# Side-chain replacements in a minibinder against a YbaK domain protein

The target is a YbaK/aminoacyl-tRNA synthetase-associated domain-containing protein from unclassified Pelagibacteraceae, and the binder is a helical miniprotein of 68 residues.

Target sequence: MVNMINLLFMEQEHIKLENNINKLLKKLSQLEIDYKLFEHEAFYTVEESSKLKEKINLKGAHTKNLFLRDKKRKIFLLSCFDNTSVDLKLLKKVLPAQGNLSFGSAELLEEKLMIKPGSVSPYALINNLEKDVNFYLDKKILDEEFCNFHPLINTKTIQTKTKNIIKFLKEYTDLNIIDFDNYKLINP

Starting binder: MPPELRRYLAGLERLYRRTQRLERRSDTPRGYRRLKRHQARMKAFYDRAAEAGYLAEMDARLAELRAE

Predicted complex (target, then binder):
Amino acid sequence: MVNMINLLFMEQEHIKLENNINKLLKKLSQLEIDYKLFEHEAFYTVEESSKLKEKINLKGAHTKNLFLRDKKRKIFLLSCFDNTSVDLKLLKKVLPAQGNLSFGSAELLEEKLMIKPGSVSPYALINNLEKDVNFYLDKKILDEEFCNFHPLINTKTIQTKTKNIIKFLKEYTDLNIIDFDNYKLINP
Amino acid sequence: MPPELRRYLAGLERLYRRTQRLERRSDTPRGYRRLKRHQARMKAFYDRAAEAGYLAEMDARLAELRAE
């Protein structure tokens, strides 16, 4: 049974999310970025994501997105191929982190990027107004013609040319490129 | 009306008005944080009124405020 107070908060969350998605889509149009928008059921695991992407024949990079923090609450967002095995101990040595890396909580994610777990993507950087979320992109994604990311909600996917995601990212973050095979930062 | 219930209903209205103001400013991470903190406080207040036996009255009043 949903009581009235929870209904109020759900409504406020839906309004905010809808406004944020519209702001994102408006920004993509302002940047003259062509994209395809797919609607689908929510998925929360790489396996679920892979099944869905095969079902709807999504072209381009299939990704996962990691929202990490260090001991001092420095924030890192990383995008890589969905089948990448990420070793946080090795990653710590490459990122400018103090102490160990761990996954950021759902609360921290909402605080910094205004999204829920399962919807983590580079598009959430539209909310990186304080520029304190440090973004890292898998160099292998640059080799793909298309990439696929959630537009703030995990029931939609935007497919666009990889150069277009770079164009978007330049508005909100410094772009860092990382090689997940050798755990090295790549200078442009 | 019991004085305790009157206090809960008055508090609910004040908290509701504040959540409306904060929602209108919640399109940034800072504004969103303020809204979320306020929602947690409002939930705790609402739960206290429910524990005191006033859930139905709180629900009815909140429905009135939302219908305005």
């Amino acid at each position: 049974m949903v009581n009235m107070i929870n209904l109020l908060f759900m409504e406020q969350e839906h309004i905010k999310l809808e406004n944020n998605i519209n702001k994102l889509l408006k920004k993509l149009s302002q940047l003259e970025i062509d994209y395809k928008l797919f609607e689908h059921e929510a998925f929360y695991t790489v396996e679920e994501s892979s099944k869905l992407k095969e079902k709807i024949n999504l072209k381009g990079a299939h990704t996962k997105n990691l929202f990490l923090r260090d001991k001092k609450r420095k924030i890192f967002l990383l995008s890589c191929f969905d089948n990448t095995s990420v070793d946080l101990k090795l990653l710590k040595k490459v990122l400018p982190a103090q102490g160990n890396l761990s996954f950021g909580s759902a609360e921290l994610l909402e605080e910094k990027l205004m999204i829920k777990p399962g919807s983590v993507s580079p598009y959430a950087l539209i909310n990186n107004l304080e520029k304190d979320v440090n973004f890292y992109l898998d160099k292998k994604i640059l080799d793909e013609e298309f990439c696929n990311f959630h537009p703030l909600i995990n029931t939609k996917t935007i497919q666009t040319k990889t150069k277009n995601i770079i164009k978007f990212l330049k508005e909100y973050t410094d772009l860092n490129i990382i090689d997940f095979d050798n755990y090295k930062l790549i200078n442009p | 009306m019991p004085p305790e219930l009157r206090r809960y209903l008055a508090g609910l209205e004040r908290l509701y008005r504040r959540t409306q103001r904060l929602e209108r400013r919640s399109d940034t991470p800072r504004g969103y944080r303020r809204l979320k903190r306020h929602q947690a406080r409002m939930k705790a207040f609402y739960d206290r009124a429910a524990e005191a036996g006033y859930l139905a009255e709180m629900d009815a009043r909140l429905a009135e405020l939302r219908a305005e």

The target's site includes a hydrophobic helical stretch (Met4, Ile5, Leu7, Leu8, Phe9), followed by polar Glu11, Gln12 and Lys16, and a mixed patch around Glu111, Met114 and Leu129. All structures and binding outcomes here come from computed models of the complex, not from measurements. Each mutant is built on and compared with the baseline, the best design so far, and only gains are carried forward.

## 1. Tyr16 to Arg, Leu35 to His

Replacing Tyr16 with Arg and Leu35 with His gives a predicted loss. Tyr16 rests against target Leu8, whereas Arg finds no stable partner. Position 35 only grazes target Gln12 either way, so the missing ring is the likelier cause, though neither replacement is tested alone.

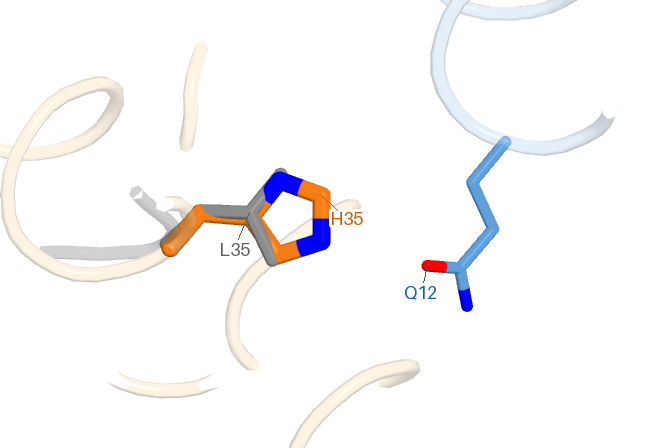
Leu35 to His beside target Gln12, with the old side chain gray, the new one orange and target residues blue. Here and below, any dashes link polar atoms that lie close in one sampled model; the text counts only contacts that most of the models share.

## 2. Glu23 to Asp, Gln39 to Glu

Glu23 to Asp with Gln39 to Glu produces a predicted loss. Asp23 trades contact with target Gln12 for a salt bridge to target Lys16. Glu39 stays against target Phe9, but binder positions 39 and 19 both lose their hydrogen bonds to Gln12, which may outweigh the new bridge.

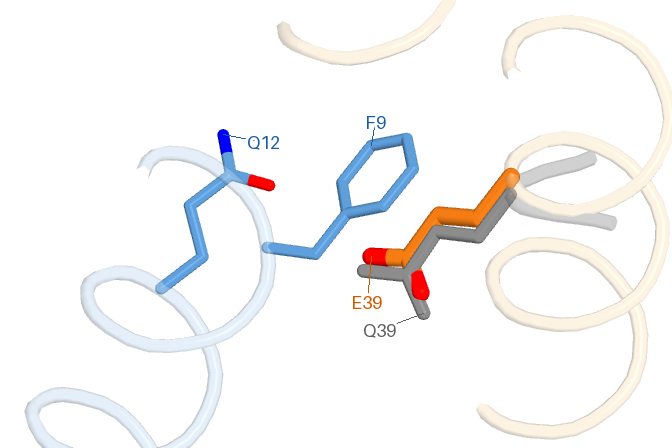
Gln39 to Glu, with target Phe9 and Gln12.

## 3. Met42 to Glu

Changing Met42 to Glu causes a large predicted loss. From the second helix, methionine lies against target Ile5, Leu8 and Phe9. Glutamate no longer reaches Leu8 and probably pays heavily for placing a charge among hydrophobic side chains.

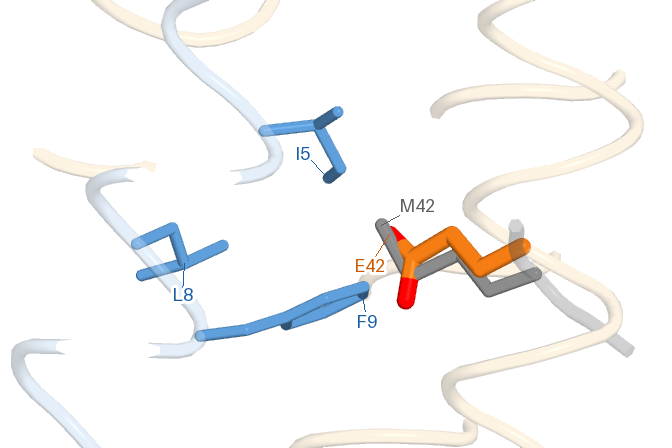
Met42 to Glu, with target Ile5, Leu8 and Phe9.

## 4. Leu62 to Ala

Leu62 to Ala comes out as a predicted loss. This third-helix leucine touches target Met4 and Ile5, while alanine reaches only Met4. A methyl group likely covers too little of this surface, although contacts elsewhere also change.

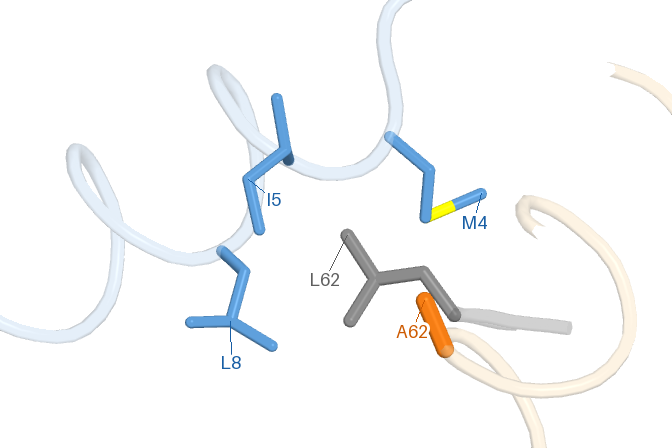
Leu62 to Ala, with target Met4, Ile5 and Leu8.

## 5. Leu35 to Thr, Arg66 to Gln

Together, Leu35 to Thr and Arg66 to Gln bring a predicted loss. Arg66 runs along target Met4, Leu7 and Leu8 and forms a salt bridge with Glu11; glutamine retains only Leu8. Position 35 stays marginal, so the reduced coverage at 66 is a plausible cause.

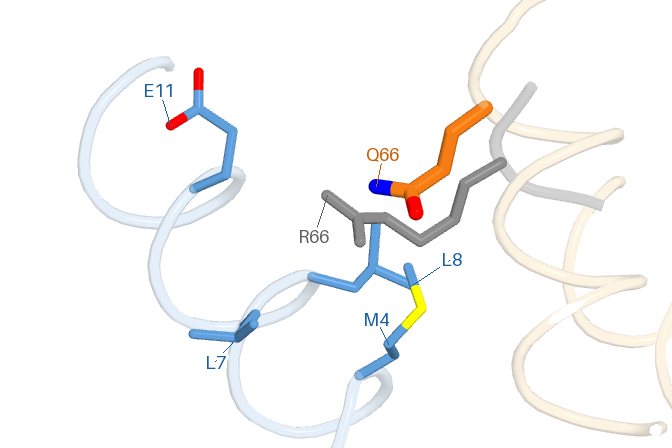
Arg66 to Gln, with target Met4, Leu7, Leu8 and Glu11.

## 6. Asp59 to Val

With Asp59 changed to Val, the result is a predicted loss. Aspartate sits against target Met4, which valine hardly reaches. A more hydrophobic side chain does not automatically fit a hydrophobic neighbor better.

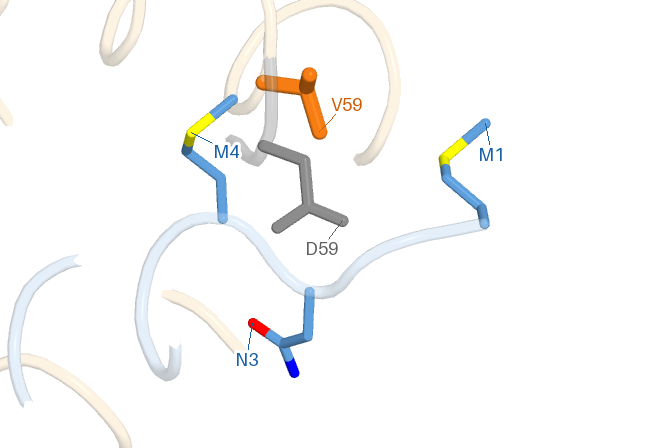
Asp59 to Val, with target Met1, Asn3 and Met4.

## 7. Thr19 to Phe

Replacing Thr19 with Phe gives a predicted gain. This first-helix position gives up a hydrogen bond to target Gln12 and instead lays a ring against target Leu8, Phe9 and Gln12, probably burying more hydrophobic surface. Binder Ser26 and Asp27 also pick up polar contacts with target Lys16. Phe19 joins the baseline.

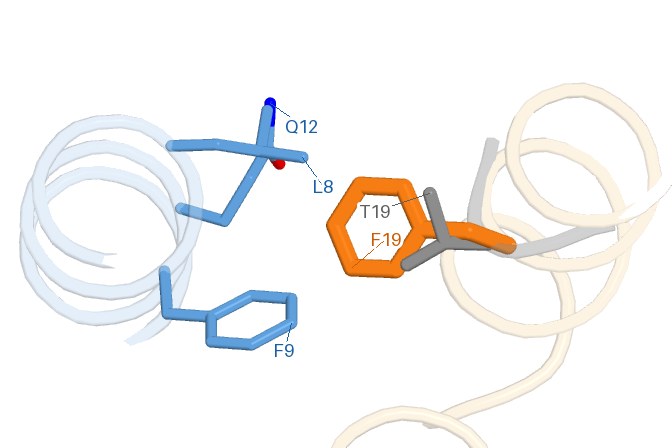
Thr19 to Phe, with target Leu8, Phe9 and Gln12.

## 8. Thr28 to Ser

Thr28 to Ser leaves predicted binding essentially unchanged. Without its methyl group, this loop residue only brushes target Leu129 and Met114, suggesting that threonine's closer contact with Leu129 contributes little. The baseline keeps Thr28.

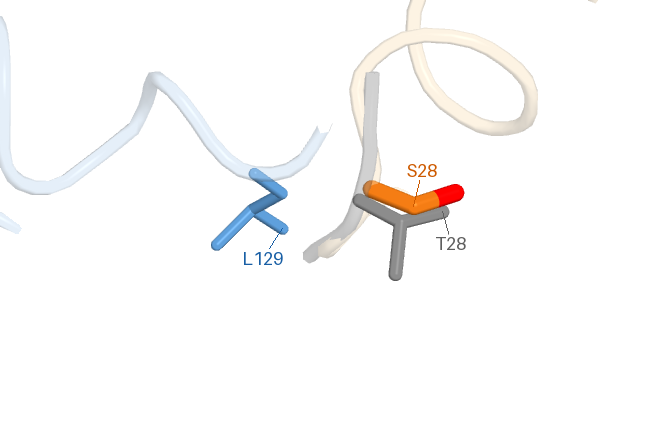
Thr28 to Ser, with target Leu129.

## 9. Glu23 to Asp, Ala63 to Ile

Combining Glu23 to Asp with Ala63 to Ile is neutral in the prediction. Asp23 makes polar bonds to target Gln12 and Lys16, and Ile63 meets target Met4. However, binder Ser26 and Asp27 lose bonds to Lys16, so the changes may simply cancel. Neither replacement is kept.

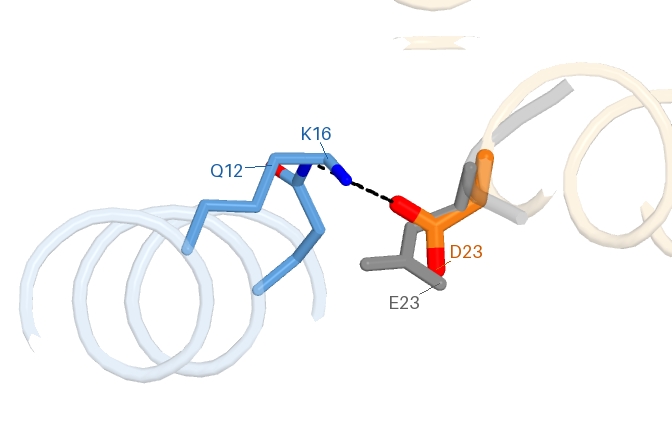
Glu23 to Asp, with target Gln12 and Lys16.

## 10. Arg33 to Met, Leu62 to Tyr

The mutant carrying Arg33 to Met and Leu62 to Tyr shows a large predicted loss. In the baseline, Arg33 forms salt bridges with target Glu111 and Glu130, and Leu62 nestles against target Met4, Ile5 and Leu8. The mutant cannot be placed reliably, so lost charge pairing and crowding by tyrosine remain guesses.

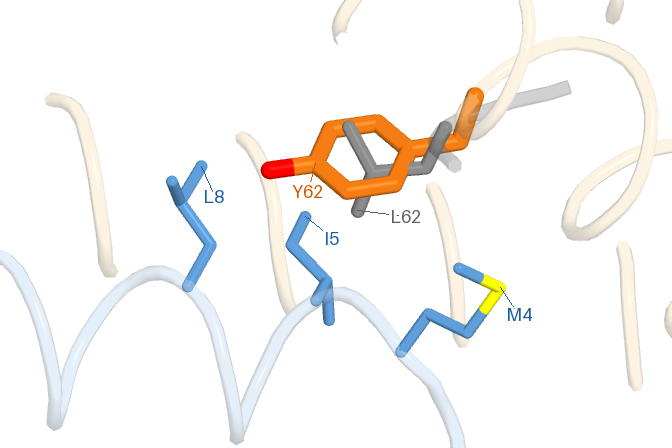
Leu62 to Tyr, with target Met4, Ile5 and Leu8.

## 11. Pro29 to Leu

Changing Pro29 to Leu leads to a predicted loss. Proline, at the start of the second helix, contacts target Leu129. Leucine meets target Met114 and Glu130 instead, and binder Thr28 also loses Leu129. Proline's compact, rigid ring may hold this corner in place.

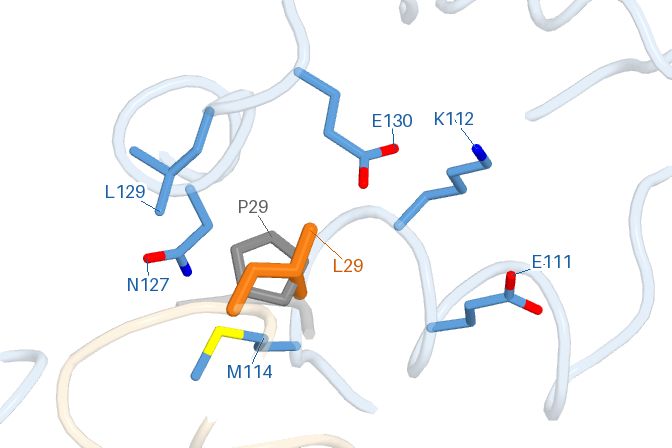
Pro29 to Leu, with target residues including Met114, Leu129 and Glu130.

## 12. Phe19 to Ile, Pro29 to Phe

Phe19 to Ile plus Pro29 to Phe yields a large predicted loss. Ile19 loses the ring's contacts with target Leu8 and Phe9, while Phe29 leaves target Leu129 for Glu111. Both parts of the site are disturbed, and the cost cannot be divided between the replacements.

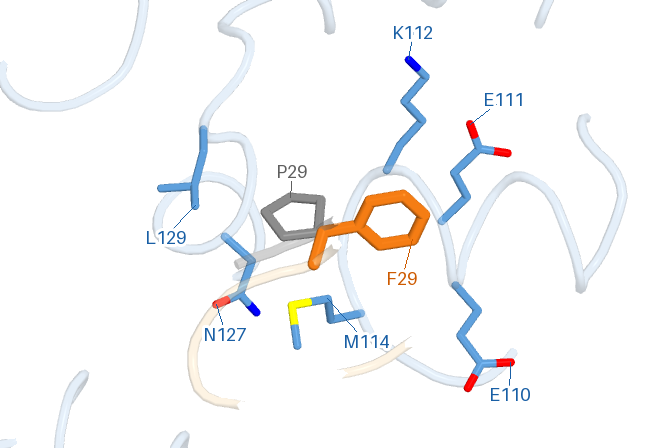
Pro29 to Phe, with target residues including Glu111, Met114 and Leu129.

## 13. Glu23 to Ala, Tyr32 to Asn

Together, Glu23 to Ala and Tyr32 to Asn bring a predicted gain. Alanine still contacts target Gln12. Asn32 keeps target Met114 and hydrogen-bonds to target Lys16, which binder Ser26 and Asp27 release; Asp27 gains a backbone hydrogen bond with target Lys23. The smaller side chains may let this region settle better, but neither can take sole credit. Both enter the baseline.

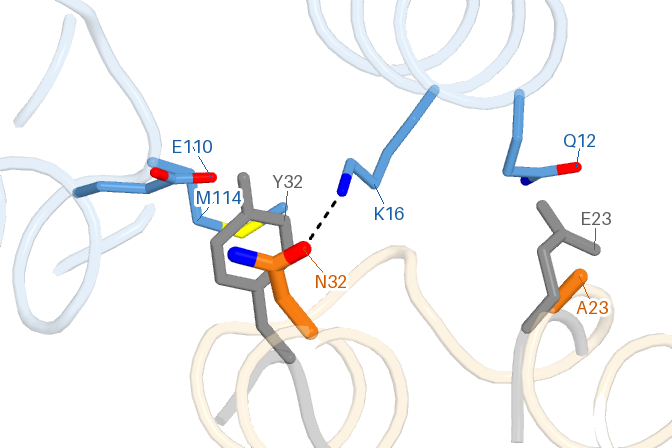
Tyr32 to Asn and Glu23 to Ala, with target Gln12, Lys16, Glu110 and Met114.

## 14. Ser26 to Ala, Asn32 to Glu

Replacing Ser26 with Ala and Asn32 with Glu causes a large predicted loss. Ala26 loses serine's faint contacts. Glu32 loses target Met114 and the hydrogen bond to target Lys16, despite its complementary charge. The binder shifts and its Phe19 leaves target Phe9, suggesting that the damage spreads beyond the replaced positions.

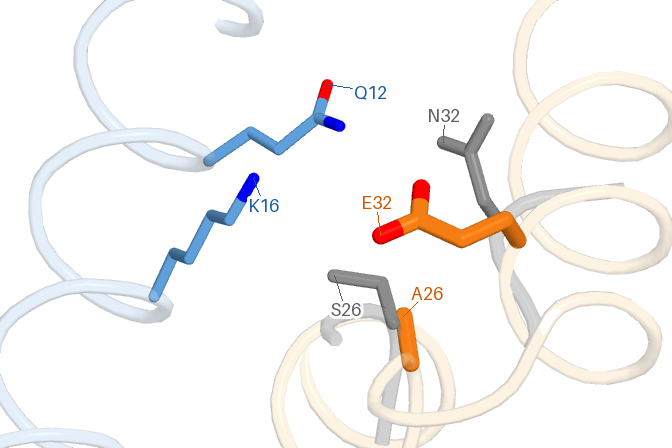
Asn32 to Glu and Ser26 to Ala near target Gln12 and Lys16, with the old binder laid onto the new pose.

## 15. Leu62 to Gln, Arg66 to Met

Leu62 to Gln with Arg66 to Met produces a predicted gain. Gln62 keeps only target Met4. Met66 gives up the salt bridge to target Glu11 but extends its contact from Leu8 to Met4 and Leu7. Binder Leu35, Leu55 and Ala63 now meet target Gln12, Met1 and Met4, respectively. This broader fit may offset the lost contacts, and the pair is carried forward with their separate effects unknown.

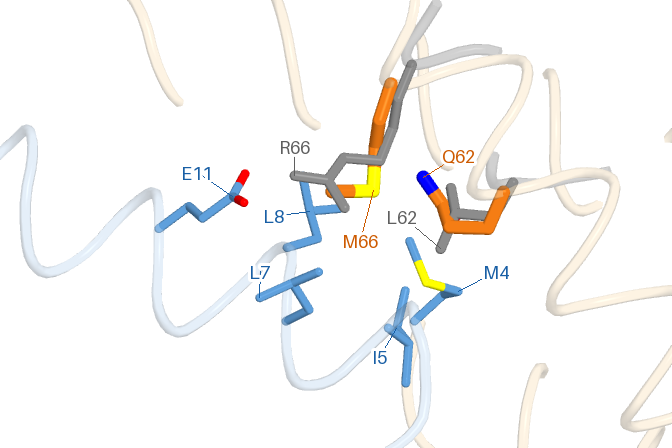
Arg66 to Met and Leu62 to Gln, with target Met4, Ile5, Leu7, Leu8 and Glu11.

## 16. Asp59 to Ile

Asp59 to Ile comes out as a large predicted loss. In this baseline, aspartate hydrogen-bonds to the backbone of target Met4. Isoleucine still touches Met4 but cannot make that bond, and binder Ala63 and Met66 lose Met4 too. Aspartate may therefore help position the third helix, consistent with the valine result.

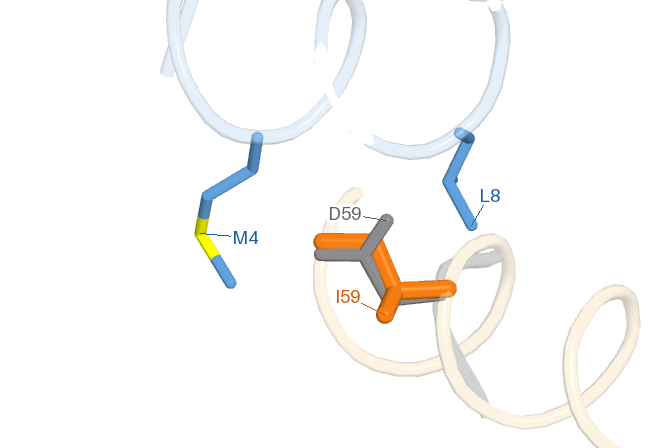
Asp59 to Ile near target Met4 and Leu8, with the old binder laid onto the new pose.

## What this target wants from a binder

The best design is mutant 15, a large predicted gain over the start with a confidently modelled interface. It carries Thr19 to Phe, Glu23 to Ala, Tyr32 to Asn, Leu62 to Gln and Arg66 to Met.

Final binder: MPPELRRYLAGLERLYRRFQRLARRSDTPRGNRRLKRHQARMKAFYDRAAEAGYLAEMDARQAELMAE

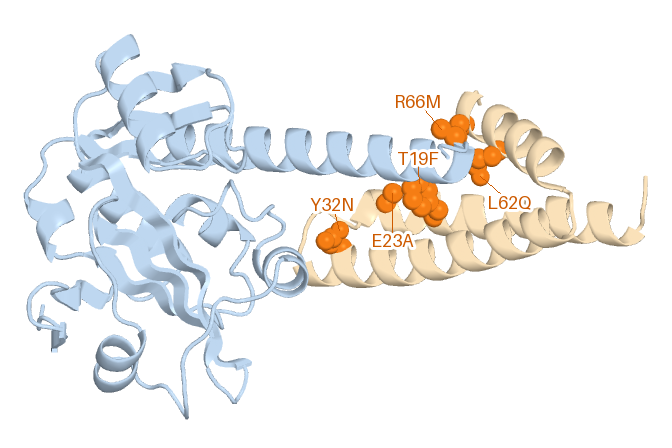
The final complex, with the target pale blue, the binder pale orange and side chains that differ from the start as orange spheres.

The predictions favor covering the target's hydrophobic helix with aromatic rings at binder positions 16 and 19 and flexible, nonpolar methionines at 42 and 66, the latter paired with Gln62. They also favor well-placed polar groups: Asp59 at the backbone of target Met4, and Asn32, paired with Ala23, bonding to target Lys16 and Glu110. At the mixed patch, the best model keeps compact Pro29 against target Leu129 and positively charged Arg30 and Arg33 beside target Glu130.

The same predictions argue against a negative charge at binder position 42, branched hydrophobic residues at 59, bulky residues at 29 and alanine at 62. They give little support for simply adding an acid near target Lys16, where preserving the surrounding fit appears to matter more than matching the charge.